# Substitutions in a nanobody designed against a DUF1059 domain-containing protein

The target was a DUF1059 domain-containing protein from Chloroflexota.

Target sequence: MVRFVRCNALLSLALDASGKGCRYVAKGDSDDDVLKDMSSHLESVHGVDPSGQKETILASTKTHGS

Starting nanobody, numbered sequentially: QVQLVESGGGLVQAGDSLRLSCAASGRTSSILLMGWFRQAPGKERERVASINKNGTRIDYADSVKGRFTISRDNAKRTLYLQMNTLKPEDTAVYYCAAELSLRRLYWGQGTQVTVSS

Predicted complex (target, then binder):
């Protein structure tokens, strides 16, 4: 099963490089993979420190096709 | 908690400039992102610009790139939007907004900008 979370579910202000709301989706087979993926995206793309946000990322993570 | 109060809106002609201000109060040291939304009558609210805590990441909607500049003065706890070369299409209520944490968005009451041709 694929677990995922959308950046725009977490950061309403975030814009992508095209000037639209950020459409990044972190994906993985486990919640740990999703956490690593989204944490890296938030920091490298938006300059947002993901420390202390892991519970919120996990709570917003969904299962594809469930 | 964070409170945001916008000012600087008004009625101007196409080609004019305006500078919007947003005064922030409360627990402002923990804000992840700040930015501006706008909403025109009958349209969805759209993102205009964003700036991260230390100002190293700034992004703009395509419709305003090259015309609008977001900035912040952390000592004054104030966010700015400099709007140059205004067009009638920029007519909207402009909202200052802050992401205090993921999924925790605060915004102000808005300030009206009206651009007549």
């Amino acid at each position: 099963m694929v677990r995922f979370v959308r950046c725009n579910a977490l950061l309403s202000l975030a814009l992508d490089a095209s000037g639209k709301g950020c459409r990044y989706v972190a994906k993985g087979d486990s919640d740990d993979d999703v956490l690593k993926d989204m944490s890296s995206h938030l920091e490298s793309v938006h300059g947002v420190d993901p420390s202390g946000q892991k519970e919120t990322i996990l709570a917003s993570t969904k299962t594809h096709g469930s | 908690q964070v409170q945001l109060v916008e000012s600087g809106g008004g009625l101007v002609q196409a080609g004019d400039s305006l500078r919007l201000s947003c005064a922030a109060s409360g627990r402002t040291s923990s804000i992840l992102l700040m930015g501006w939304f706008r909403q025109a009558p009958g349209k969805e609210r759209e993102r205009v610009a964003s700036i991260n805590k230390n100002g190293t990441r700034i992004d703009y909607a395509d419709s305003v790139k090259g015309r609008f500049t977001i900035s912040r003065d952390n000592a004054k706890r104030t966010l700015y939007l400099q709007m140059n070369t205004l067009k009638p299409e920029d007519t909207a209520v402009y909202y200052c907004a802050a992401e205090l944490s993921l999924r925790r968005l605060y915004w102000g009451q808005g300030t009206q900008v009206t651009v007549s041709s």

All structures and outcomes described here are computed predictions, with no measurement of affinity behind them.

## R103L

Arg103, in the nanobody's CDR3, was replaced with leucine. It had contacted target Leu10 and Thr56 and shared a backbone-to-backbone hydrogen bond with Leu10. The substitution was predicted to be neutral, and the starting design remained the current lead. Leucine kept these interactions, suggesting that they did not require a positive charge.

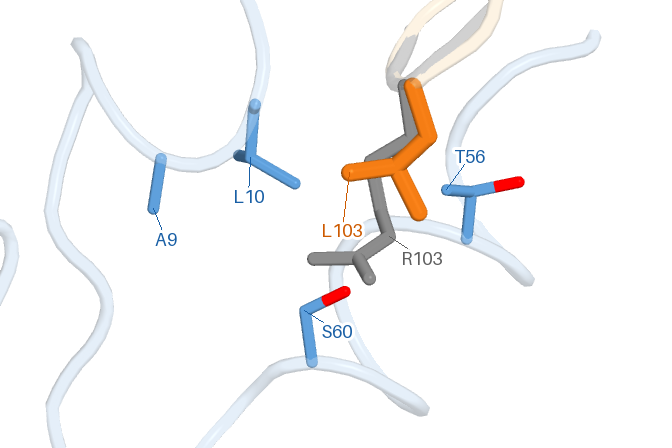
R103L near target Leu10 and Thr56, with the old side chain in gray, the new one in orange and target residues in blue. Here and below, any dashes link polar atoms that lie close in one sampled model; some don't hold up in repeat predictions, and the text doesn't count them.

## R57G

Glycine replaced CDR2 Arg57, which had hydrogen-bonded to the backbone of target Ser44 and Val45 and rested against Val45 and His46. The mutant scored far below the current lead and was dropped. No reliable binding pose emerged, plausibly because glycine has no side chain to reach the end of this target helix.

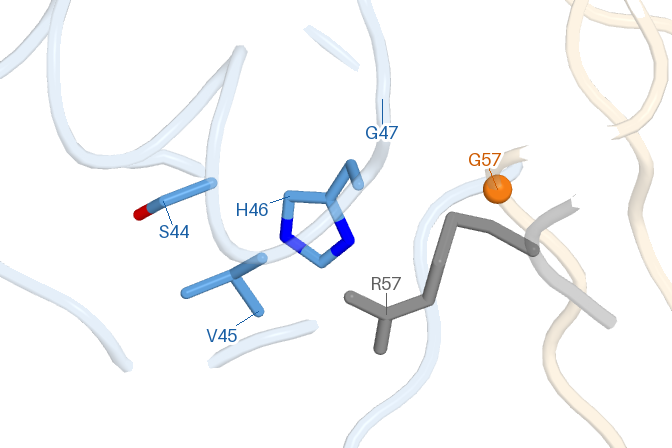
R57G beside target Ser44, Val45 and His46.

## L32N

CDR1 Leu32, which lay against target Val48, was changed to asparagine. This mutant ranked lower and was set aside. Asparagine still reached Val48, but its polar amide was probably a poorer partner for that nonpolar side chain.

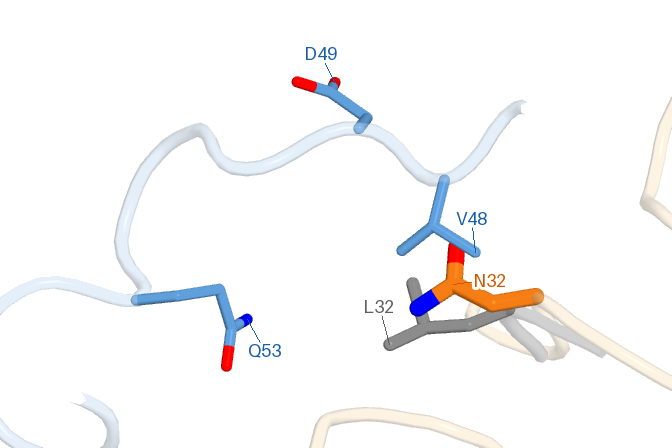
L32N with target Val48, Asp49 and Gln53.

## E99M

Methionine replaced CDR3 Glu99, which had contacted target Leu11 and Ser12 and hydrogen-bonded to the backbone of Ser12 and Leu13. The substitution was predicted to be beneficial, and the mutant became the current lead. Met99 gave up the hydrogen bonds and settled against target Leu11 and Leu13. A flexible hydrophobic chain likely suited these leucines better than a carboxylate, which is costly to remove from water.

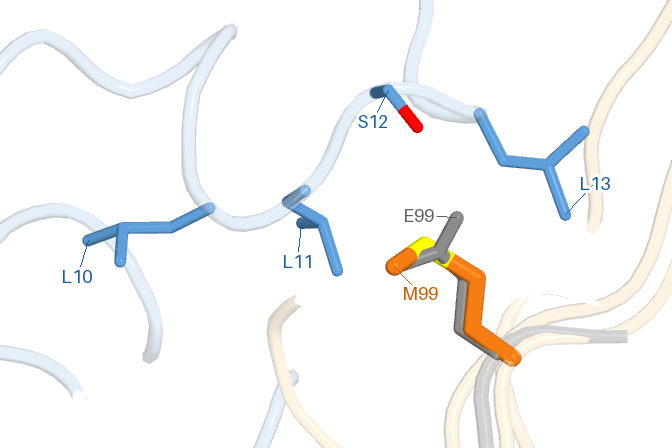
E99M alongside target Leu11, Ser12 and Leu13.

## R103V

Nanobody Arg103 was changed to valine. In the current lead it had a backbone hydrogen bond with target Leu10, contacts with Leu10 and Thr56, and a hydrogen bond to Ser60. The mutant ranked higher, making E99M/R103V the current lead. Valine retained only the interactions with Leu10, so the contacts did not explain the gain. Its β-branched shape may have favored the local backbone conformation.

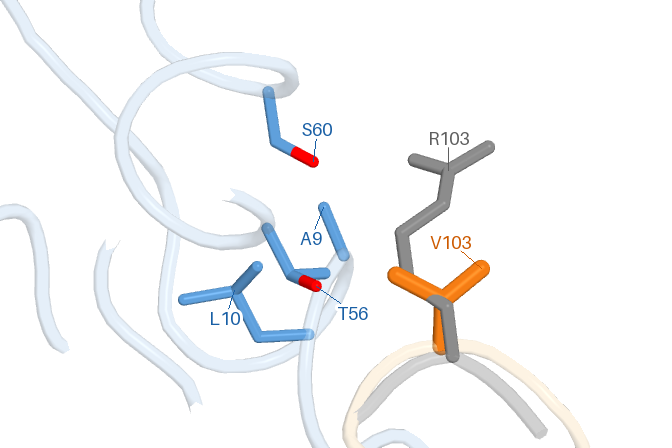
R103V near target Leu10, Thr56 and Ser60.

## L100I

Isoleucine replaced CDR3 Leu100, which had no consistent contact with the target. The mutant scored about level with the current lead and was not adopted. Isoleucine made no lasting contact either, as might be expected of a conservative exchange outside the contact surface.

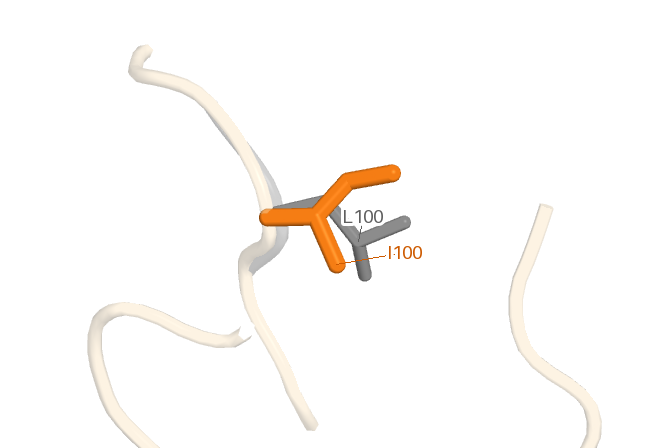
L100I, with no target residue close enough to be drawn.

## M99Q

Nanobody Met99, in contact with target Leu11 and Leu13, was changed to glutamine. This was predicted to be strongly deleterious, and methionine stayed. Glutamine reached both leucines and added a hydrogen bond to the backbone of target Leu10. With both glutamate and glutamine ranking below methionine, hydrophobic character appeared to matter more here than hydrogen bonding.

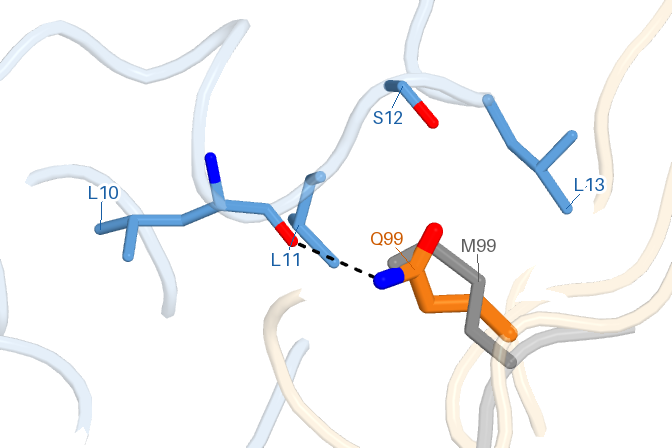
M99Q with target Leu10, Leu11 and Leu13.

## L102E

Glutamate replaced CDR3 Leu102, which had sat among target Leu10, Leu42, Gln53 and Ile57, its backbone hydrogen-bonded to Gln53. The mutant ranked far lower and was discarded. It could not be placed on the target with confidence, probably because this largely hydrophobic pocket accommodates a charge poorly.

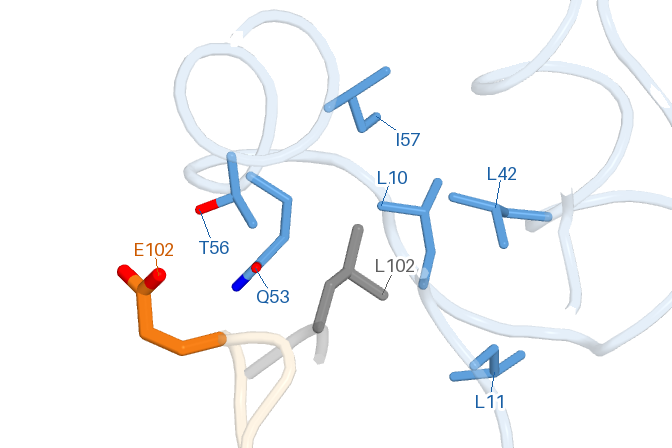
L102E laid onto the earlier design's pose, among target Leu10, Leu42, Gln53 and Ile57.

## L33D

CDR1 Leu33, which touched target Leu11, Leu13 and Ala14, became aspartate. The substitution was predicted to be very harmful, so leucine was kept. The modelled complex had no dependable arrangement. A short, charged side chain likely removed nonpolar packing while setting a carboxylate against the target's hydrophobic loop.

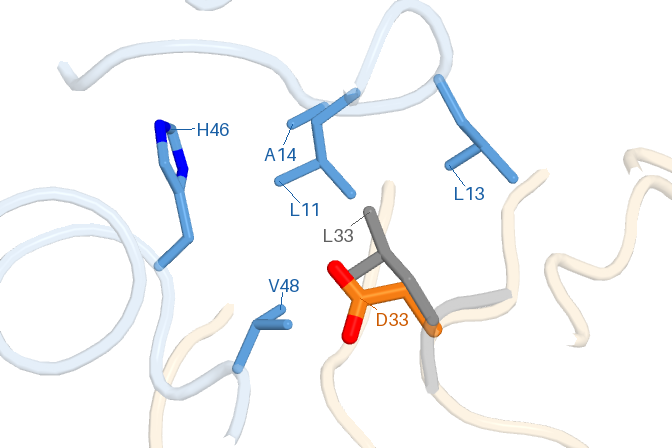
L33D superimposed on the earlier design's pose, near target Leu11, Leu13 and Ala14.

## S50G

Glycine replaced CDR2 Ser50, which only grazed target Leu13, Ala14 and Leu15. The mutant scored below the current lead and was not retained. Gly50 kept just a faint contact with Leu13. Neighboring contacts also shifted: nanobody Leu33 exchanged target Ala14 for Val48, and nanobody Arg47 exchanged target Gly21 for Ser12 and Leu13. Serine may therefore have helped position the surrounding residues.

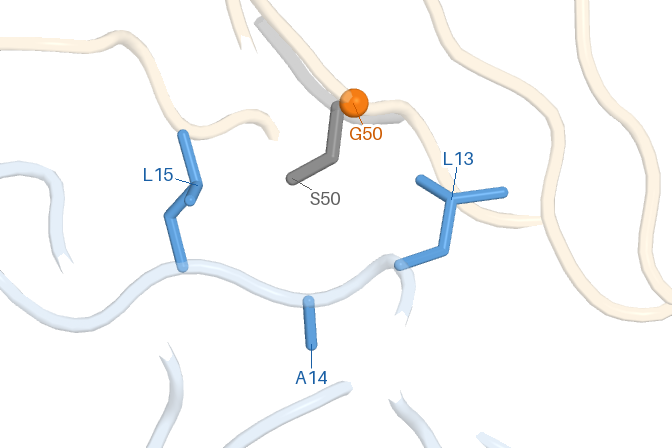
S50G beside target Leu13, Ala14 and Leu15.

## L32I

Nanobody Leu32, resting on target Val48, was changed to isoleucine. The substitution was predicted to be harmless but offered no gain, and the current lead stood. Isoleucine made only light contact with target Leu11 and Val48. Taken with L32N, this suggested that nonpolar character counted for more here than a close fit.

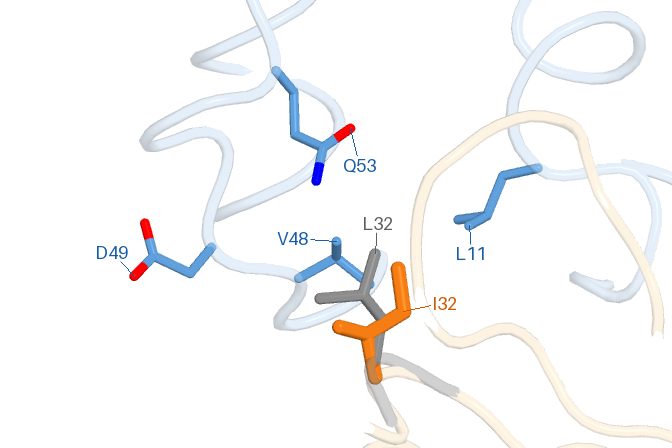
L32I near target Leu11 and Val48.

## A98D

Aspartate replaced CDR3 Ala98, which had marginal contact with target Leu13. The mutant scored far below the current lead and was dropped. No trustworthy pose was obtained. So slight an original contact could hardly account for this, but a larger, charged residue may have disturbed the base of CDR3.

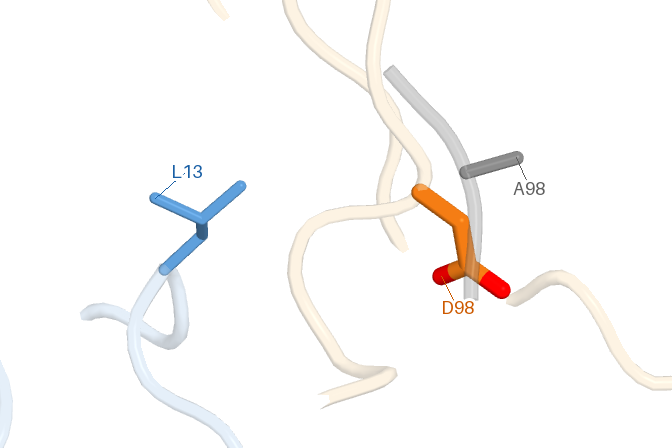
A98D with target Leu13.

## D59Y

CDR2 Asp59, which contacted target Leu15, was changed to tyrosine. The mutant scored above the current lead and replaced it, carrying D59Y/E99M/R103V forward. Tyr59 extended across target Leu15, Asp16 and Ala17 and hydrogen-bonded to the backbone of target Val45. Nanobody Ser50 gained a hydrogen bond to the target backbone at Leu15, while nanobody Lys65 lost its bond to Ala17. The benefit probably came from a ring broad enough to cover the loop and a hydroxyl able to reach the adjacent helix.

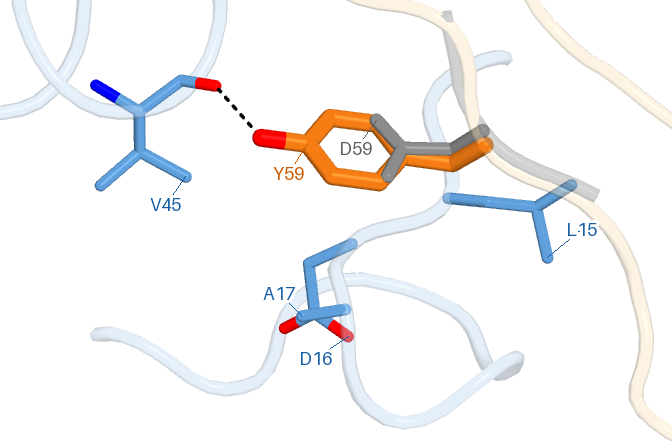
D59Y with target Leu15, Asp16, Ala17 and Val45.

## L105P

Proline replaced CDR3 Leu105, which lay against target Leu13. The prediction was neutral, leaving the current lead unchanged. Proline preserved the contact, and nanobody Trp107 also came against Leu13, perhaps compensating for the smaller side chain.

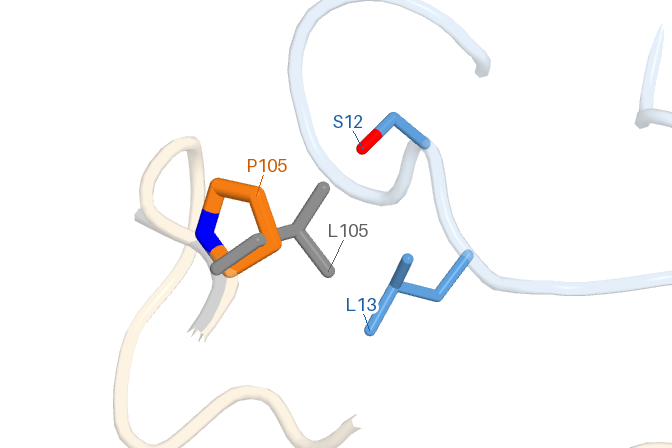
L105P beside target Ser12 and Leu13.

## S101V

CDR3 Ser101, which lightly brushed target Gln53, became valine. The substitution was predicted to be strongly deleterious and was rejected. Valine made the same marginal contact, leaving the result unexplained by the interface. One possibility is that a branched side chain strained the loop next to nanobody Leu102.

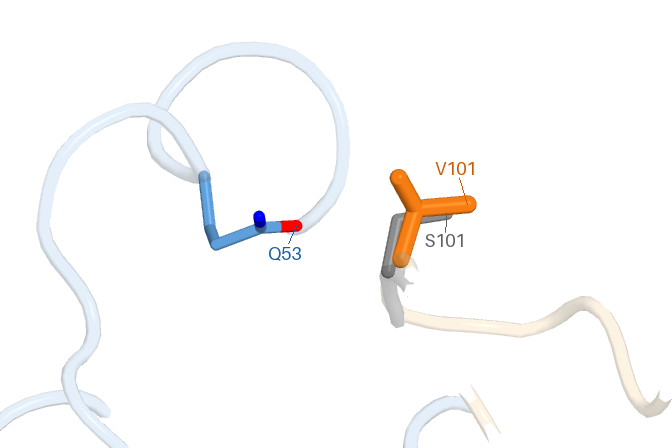
S101V near target Gln53.

## V103L

Leucine replaced nanobody Val103, which touched target Leu10 and shared a backbone hydrogen bond with it. The mutant ranked far lower, and valine was retained. Leucine kept both interactions and added contact with target Thr56. Elsewhere, nanobody Ser50 lost its hydrogen bond to target Leu15, and nanobody Lys65 regained its bond to target Ala17.

These changes did not readily explain so large a drop. Leucine had matched arginine in the starting design, and each ranked below valine in a later background, consistent with a preference for a compact, β-branched residue.

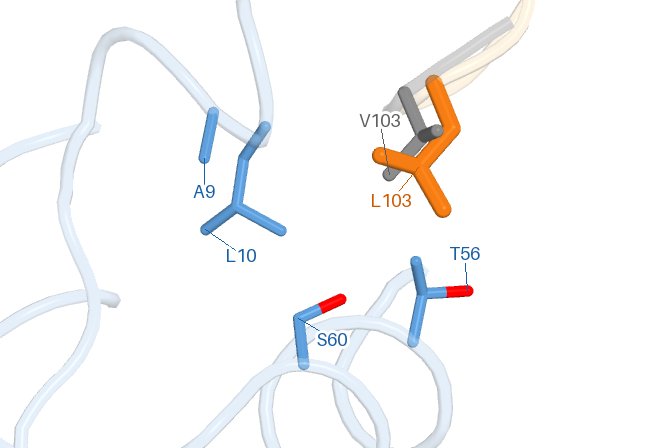
V103L near target Leu10, Thr56 and Ser60.

## D59Y/E99M/R103V

The best design overall carried D59Y/E99M/R103V. It ranked far higher than the starting nanobody, and its interface was predicted with confidence.

Final sequence: QVQLVESGGGLVQAGDSLRLSCAASGRTSSILLMGWFRQAPGKERERVASINKNGTRIYYADSVKGRFTISRDNAKRTLYLQMNTLKPEDTAVYYCAAMLSLVRLYWGQGTQVTVSS

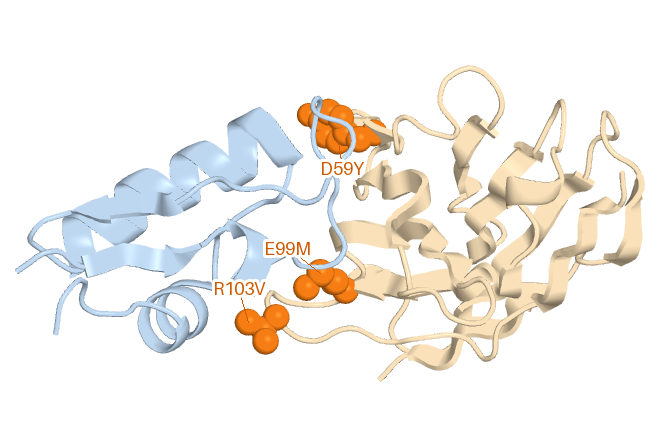
The whole final complex, with the target in pale blue, the nanobody in pale orange and the D59Y/E99M/R103V side chains as orange spheres.

The predictions favored hydrophobic coverage of the target's leucine-rich stretch from Leu10 to Leu15. On the nanobody, Leu102 filled the pocket between target Leu10, Leu11, Gln53 and Ile57, while Leu33, Phe37, Ala97, Met99 and Leu105 gathered around target Leu13. Among the residues tried, methionine was preferred at nanobody position 99 and valine at 103. Position 32 accepted leucine or isoleucine, and position 105 tolerated proline.

The favored polar contacts were mostly with the target's backbone, made by nanobody Arg47, Ser50, Asn52, Arg57 and Tyr59 and by the main chain of Val103. Of these, the mutants supported keeping the long arginine at 57 and serine at 50, and using tyrosine at 59 to combine packing with a hydrogen bond.

The predictions argued against acidic residues at nanobody positions 33, 98 and 102, polar residues at 32 and 99, and glycine at 50 and 57. Added hydrophobic bulk was not favored everywhere, since valine at 101 and leucine in place of Val103 both ranked far lower despite keeping their contacts.